# Shaping a minibinder against a probable iron transport protein

The target was a protein probably involved in Fe2+ transport, or possibly one domain of it. Its site comprised an exposed β-strand, a neighbouring helix and a short loop. All structures and changes in binding described here were computed, and none was measured.

Target sequence: MNKPLFLSKIKEGEEVEIVTINAGAQTTKRLADLGLTSGTKIKVLRKAISGPLEIRIRGSRLALGRGLANKITVKRYLVCATPN

Starting binder, 92 residues: SKKEELEERIEKLIEELEELVEELRKLGVESDIRFEDDPPMFELFWKNNGKVEEIVVFLPDEDDDEEELESHIKLLEEIVEEAEELIKEKKQ

Predicted starting complex, target first:
Amino acid sequence: MNKPLFLSKIKEGEEVEIVTINAGAQTTKRLADLGLTSGTKIKVLRKAISGPLEIRIRGSRLALGRGLANKITVKRYLVCATPN
Amino acid sequence: SKKEELEERIEKLIEELEELVEELRKLGVESDIRFEDDPPMFELFWKNNGKVEEIVVFLPDEDDDEEELESHIKLLEEIVEEAEELIKEKKQ
Repeated sequence: MNKPLFLSKIKEGEEVEIVTINAGAQTTKRLADLGLTSGTKIKVLRKAISGPLEIRIRGSRLALGRGLANKITVKRYLVCATPN
Repeated sequence: SKKEELEERIEKLIEELEELVEELRKLGVESDIRFEDDPPMFELFWKNNGKVEEIVVFLPDEDDDEEELESHIKLLEEIVEEAEELIKEKKQ
């Protein structure tokens, strides 16, 4: 059984894929307008200990608080098929 | 209260960012900061060496604890420092 993995638990430098966004309707819409939706691949650039983490999406830096990051589930995606 | 003090610090940092954006614009840097209320957030951009840097920050809500507020303060302080460094570069 797969445990849910929250964006708030992802370390700096890790890459993940967005699975669900369980935020309010306005927040979810605004995130979607910024390009953050299910299936989006993101990288965590910075992470404050108890507060916002920073990701890059479509060239923009996006800071999300811990509360919001706890409402977003992610999965690690397989990279073994990616050319080096 | 401690929480009220942290919230006031956040407000002051945001006011400082607004002032720094205006100073950047006076120096000829394309820059703006725009606020939205639902959810509470801002979008900040500036153009540096032909590249646009855009920073979007979802601001704390009423349910966030003191630790999250302190971390937001640190984030905002870092953004202020970035703006101050750019201003310093443009003045030289």

The binder's strand 3 paired with the target strand at R61 and A63. Its other strands and a loop faced the target helix around R30, while its helix 2 lay across the target loop at S50 to P52. Each step edited the running best and was compared with it.

## Helix 2 and the flanks of the site

Step 1 made H72R+E82V in helix 2, where H72 rested on target P52 and E82 formed a salt bridge with target R61. The design ranked far worse. No reliable complex emerged, so the contacts could not explain why.

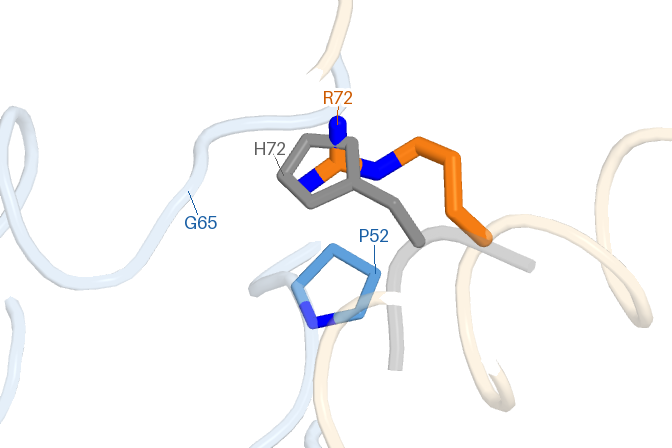
H72R near target P52 and G65, with the old side chain gray, the new one orange and target residues blue. These views use one predicted model apiece and draw its polar contacts as dashes; some don't hold up in repeat predictions, and the text doesn't count them.

In step 2, P39T+S71L replaced a loop proline lying against target Q26 and T27 and a serine hydrogen-bonded to the backbone of target G51. Computed binding fell sharply. L71 covered target S50 to P52 but lacked the hydrogen bond, and T39 only grazed its partners, perhaps because the loop needed proline's rigidity.

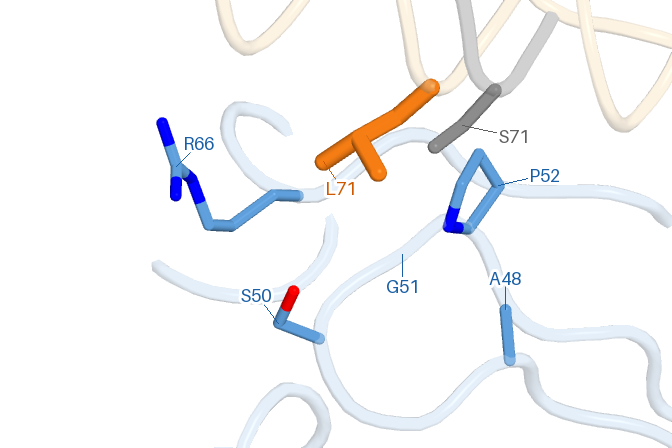
S71L beside target S50, G51 and P52.

Step 3, E43L+E68R, removed glutamates that formed salt bridges with target R30 and R66, respectively. The predicted effect was strongly negative. R68 sat near target K71, a likely source of repulsion, and binder F58 lost its backbone bond to target A63.

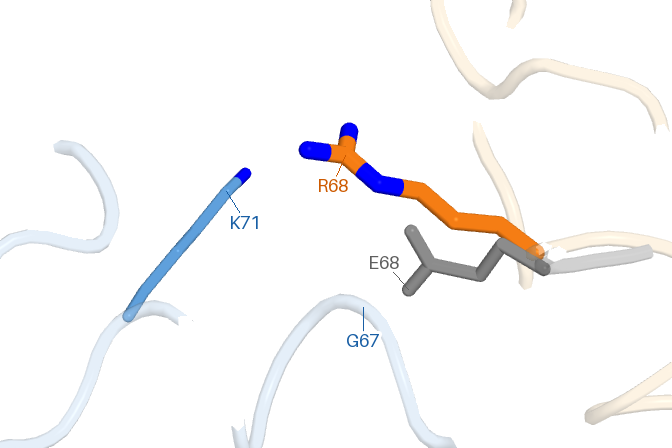
E68R near target G67 and K71, with the old binder laid onto the new pose.

P39E+E43L, in step 4, again altered the proline against target Q26 and T27 and the glutamate paired with target R30. The binder was predicted to bind far worse. E39 touched Q26 and R30 while L43 made no lasting contact, so moving the acid into the loop apparently did not compensate.

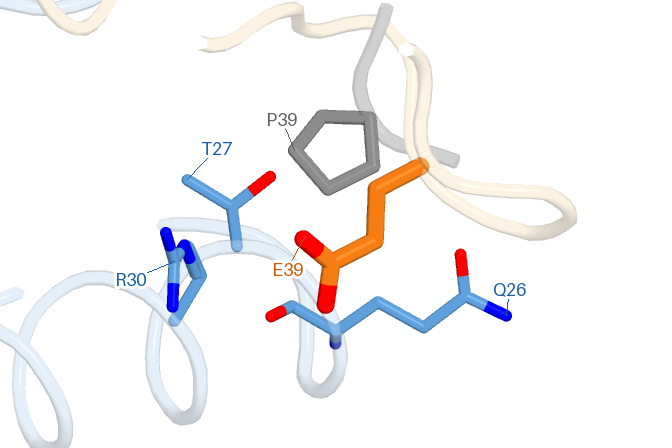
P39E with target Q26, T27 and R30.

## The paired strand and its neighbours

Binder F58 sat in a patch formed by target L31, L34, L62, L64 and L68, while binder E67 hydrogen-bonded to target S50 and paired with target R66. Step 5 changed both with F58M+E67Q, and the design ranked worse. M58 missed L34 and L64, and neutral Q67 lost both polar links; either change could have been responsible.

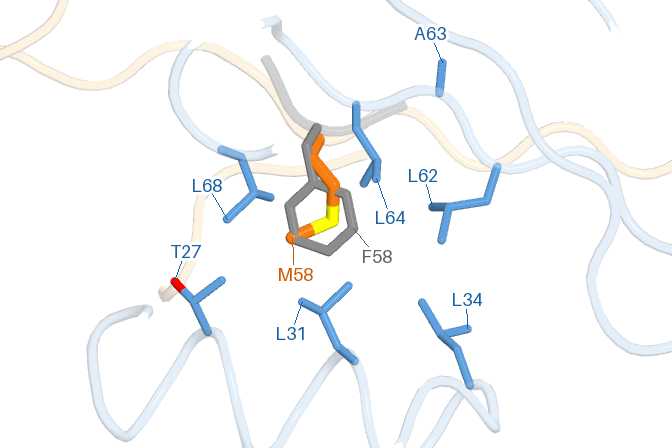
F58M among target L31, L34, L62, L64 and L68.

Step 6 introduced E43I+E54R, replacing the partner of target R30 and a strand 3 residue bonded to target S60 and the R61 backbone. Computed binding went down. R54 kept those contacts, but I43 scarcely reached R30, and binder F58 lost its backbone bond to target A63, suggesting a disturbed strand pairing.

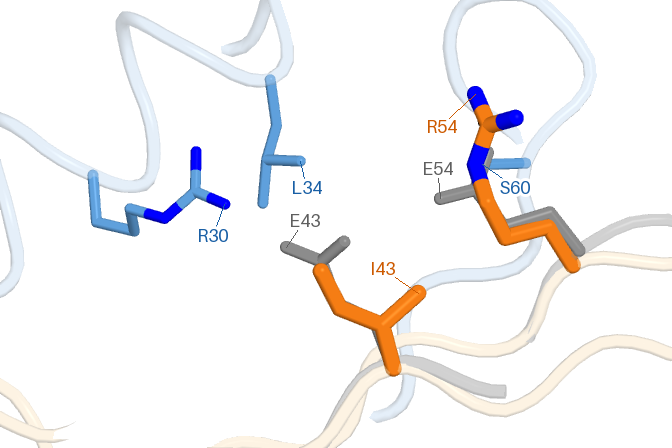
E43I and E54R with target R30, L34 and S60.

In step 7, P39S+E54Y changed the proline beside target Q26 and T27 and the glutamate bonded to target S60. The predicted effect was large and negative. The binder could not be placed with confidence, leaving the cause open.

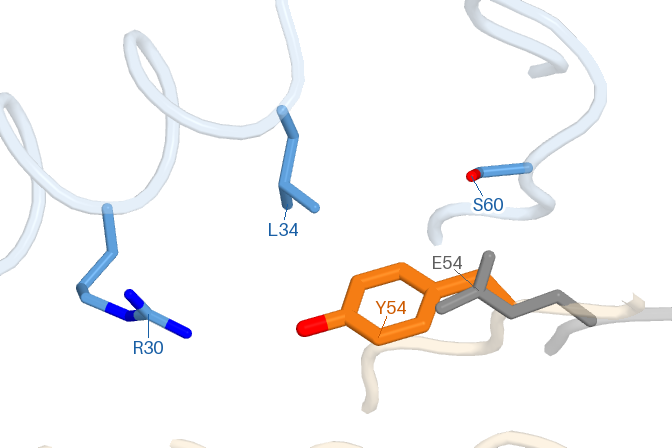
E54Y near target R30, L34 and S60.

F58H+E67N followed in step 8, at the ring among the target leucines and the acid touching target S50 and R66. It ranked far worse and gave no dependable structure. Burying polar histidine among leucines may have been costly.

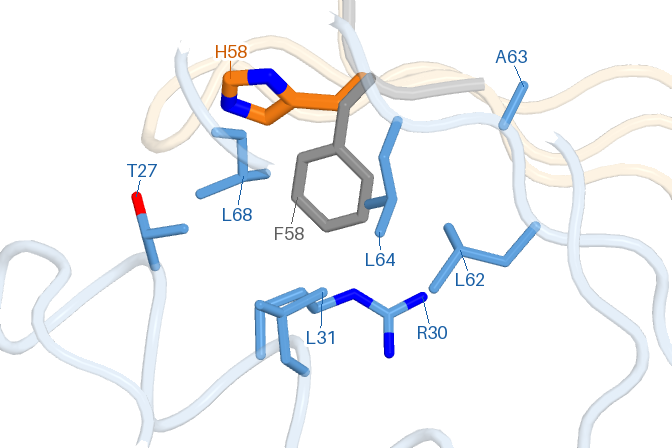
F58H near target L31, L62, L64 and L68.

Step 9 enlarged adjacent residues with V57I+F58Y; the valine had touched target A63 and the phenylalanine the leucine patch. The pair was predicted to destabilize the complex greatly. The binding mode was uncertain, so crowding or a buried hydroxyl remained only possible explanations.

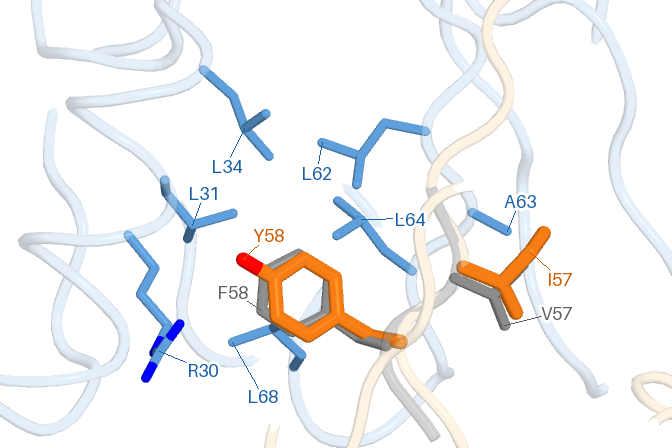
V57I and F58Y near target L34, L62, A63 and L64.

Step 10, E67I+E82Q, neutralized the helix 2 acids that met target S50 and R66, and target R61, respectively. The design was predicted to bind worse. I67 made only glancing contact, and Q82 held R61 by a hydrogen bond alone, probably a poorer match than an opposite charge.

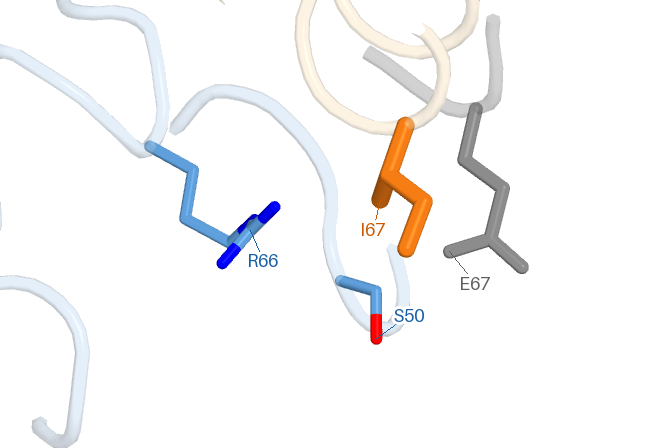
E67I beside target S50 and R66.

In step 11, E54D+F58H shortened the side chain bonded to target S60 and replaced the ring in the leucine patch. Computed binding dropped. D54 preserved its contacts, whereas H58 reached only L68 of the target leucines, making lost hydrophobic contact the likelier cause.

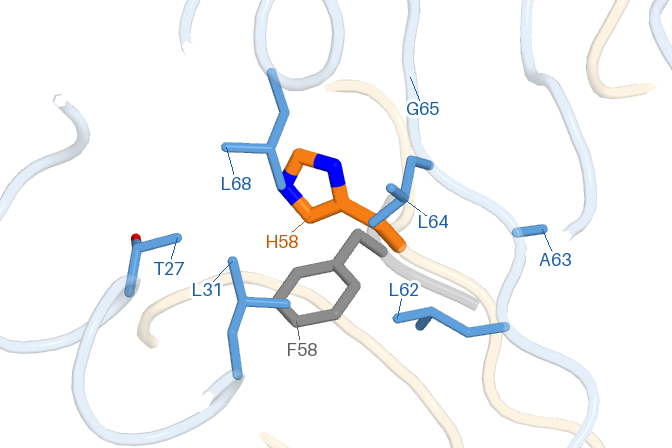
F58H with target L31, L62, A63 and L68.

## The hydrophobic centre and its rim

Step 12 combined F58I+H72W, exchanging the ring in the leucine patch and the histidine resting on target P52. The design ranked better and became the running best. I58 touched only L62 and L68 in the patch, keeping its backbone bond to target A63, but W72 spread across target P52, A63, L64 and G65. The broad indole plausibly supplied the gain, although neither edit was tested alone.

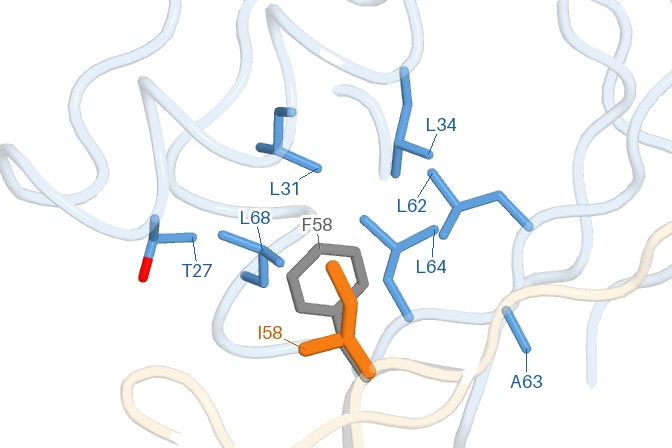
F58I among target L31, L34, L62, L64 and L68.

With both edits carried forward, step 13 reversed charges through D38K+E67K, at residues touching target Q26 and S50, respectively. Predicted binding was essentially unchanged, and the running best stood. K38 still met Q26 and K67 brushed S50. Neither acid had a salt bridge in this design, which may explain the tolerance.

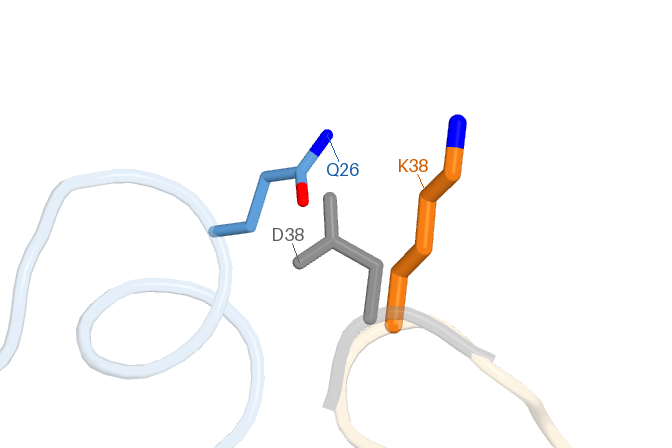
D38K beside target Q26.

E68Q+S71G, in step 14, altered a glutamate against target G51 and a serine by then only skimming the same loop. It ranked about the same and was not kept. Q68 moved onto target S50 and G71 stayed marginal, suggesting that these side chains had contributed little.

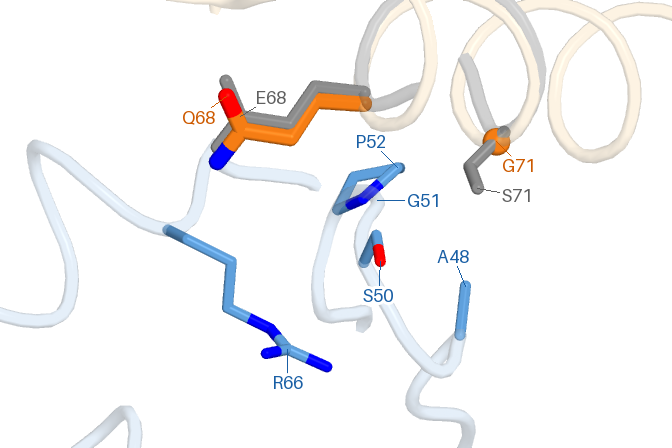
E68Q and S71G along target S50, G51 and P52.

Step 15 applied E36W+P39A to a strand 1 glutamate paired with target R30 and the proline touching target T27. Computed binding went down steeply. W36 lay against R30 and A39 hardly reached it. Binder D38 gained a salt bridge to R30, but those from positions 36 and 43 vanished, so lost charge pairing or a looser loop may have been responsible.

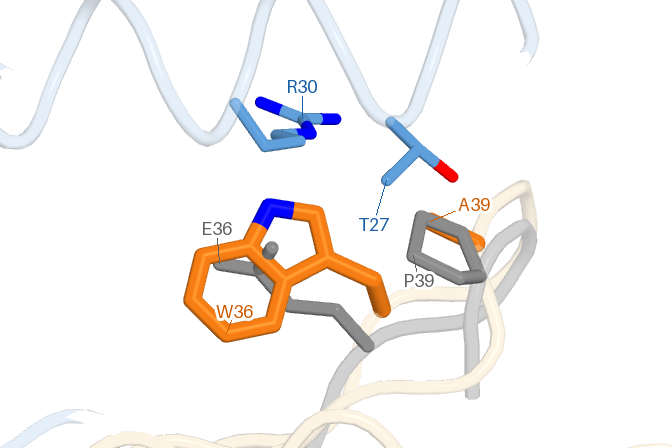
E36W and P39A with target T27 and R30.

## Strand 3 and the nearby target arginines

In step 16, V56K+I58T replaced strand residues touching target L34 and L62, and target L62 and L68, respectively. The design was predicted to bind far worse. T58 added hydrogen bonds to the target backbone but left L62, and binder W72 lost target A63 and L64. A charge beside the leucines and a less hydrophobic position 58 probably outweighed the new bonds.

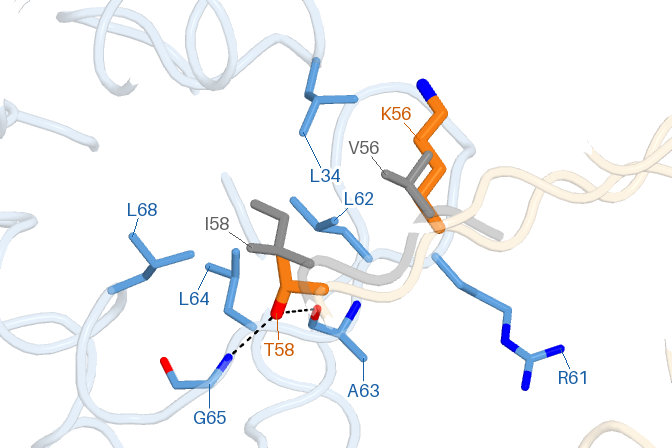
V56K and I58T near target L34, L62, A63 and L68.

Step 17, E54D+E82A, shortened the glutamate bonded to target S60 and the R61 backbone, and removed the acid paired with the R61 side chain. The predicted effect was strongly negative. D54 kept only its S60 hydrogen bond, and A82 had no stable contact. Since D54 had preserved the backbone bond in step 11, losing E82 may have loosened this end.

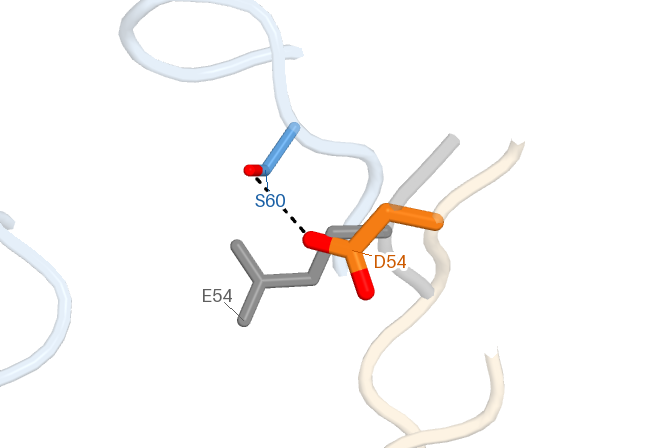
E54D beside target S60.

Step 18 made V56S+E78R, where V56 touched target L34 and L62 and E78 formed a salt bridge with target R46. The pair was predicted to stabilize the complex and became the running best. S56 retained L34 and its backbone bonds. R78 lay against R46 despite their like charges and paired with the target's E54, while binder M41 reached target L34 and binder E53 regained target R61. These gains may have offset the smaller side chain at 56, but the edits' shares could not be separated.

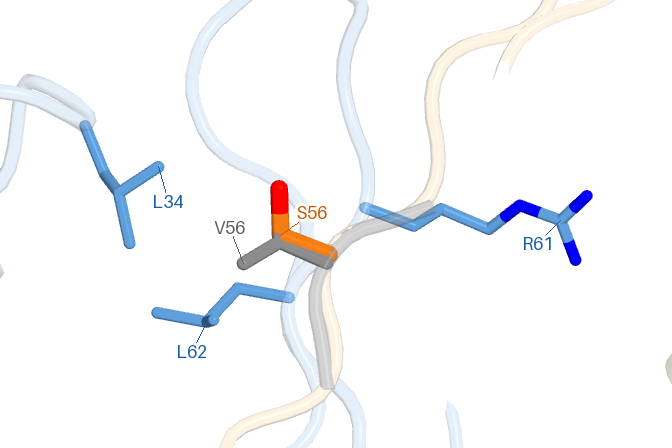
V56S with target L34, R61 and L62.

## What the target asks of a binder

The best design overall carried V56S+F58I+H72W+E78R. It ranked far better than the start, and its predicted interface was confident.

Final sequence: SKKEELEERIEKLIEELEELVEELRKLGVESDIRFEDDPPMFELFWKNNGKVEEISVILPDEDDDEEELESWIKLLERIVEEAEELIKEKKQ

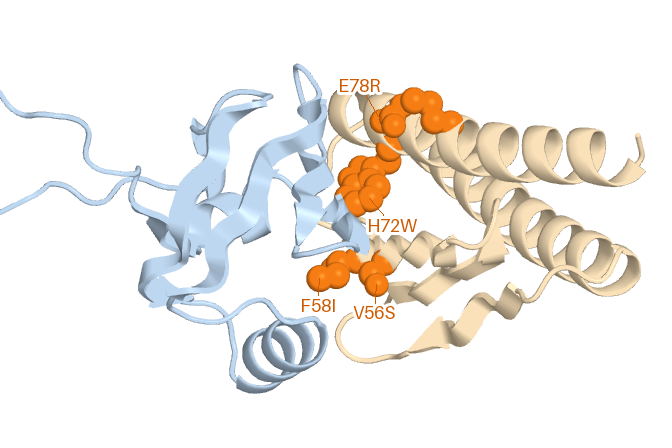
The final complex, with the target pale blue, the binder pale orange and side chains that differ from the start as orange spheres.

Because edits always came in pairs, preferences at single positions remained inferences. The predictions favored intact backbone pairing from binder positions 54, 56 and 58 to target R61 and A63. Around it, they favored a small uncharged residue at 56, hydrophobic isoleucine at 58, and tryptophan at 72 covering target P52 and A63 to G65, with binder L75 alongside.

At the edges, they favored glutamates at binder 53 and 82 facing target R61, arginine at 78 within reach of target E54, and retention of binder E36, P39, E43 and E54. The case for E43 was less clear, since its salt bridge was absent from the final model. Binder positions 38, 67, 68 and 71 tolerated the edits tried once I58 and W72 were present.

The changes to avoid, according to the predictions, were polar side chains at 58, lysine at 56, replacement of P39, and removal of the acids facing target R30 and R61.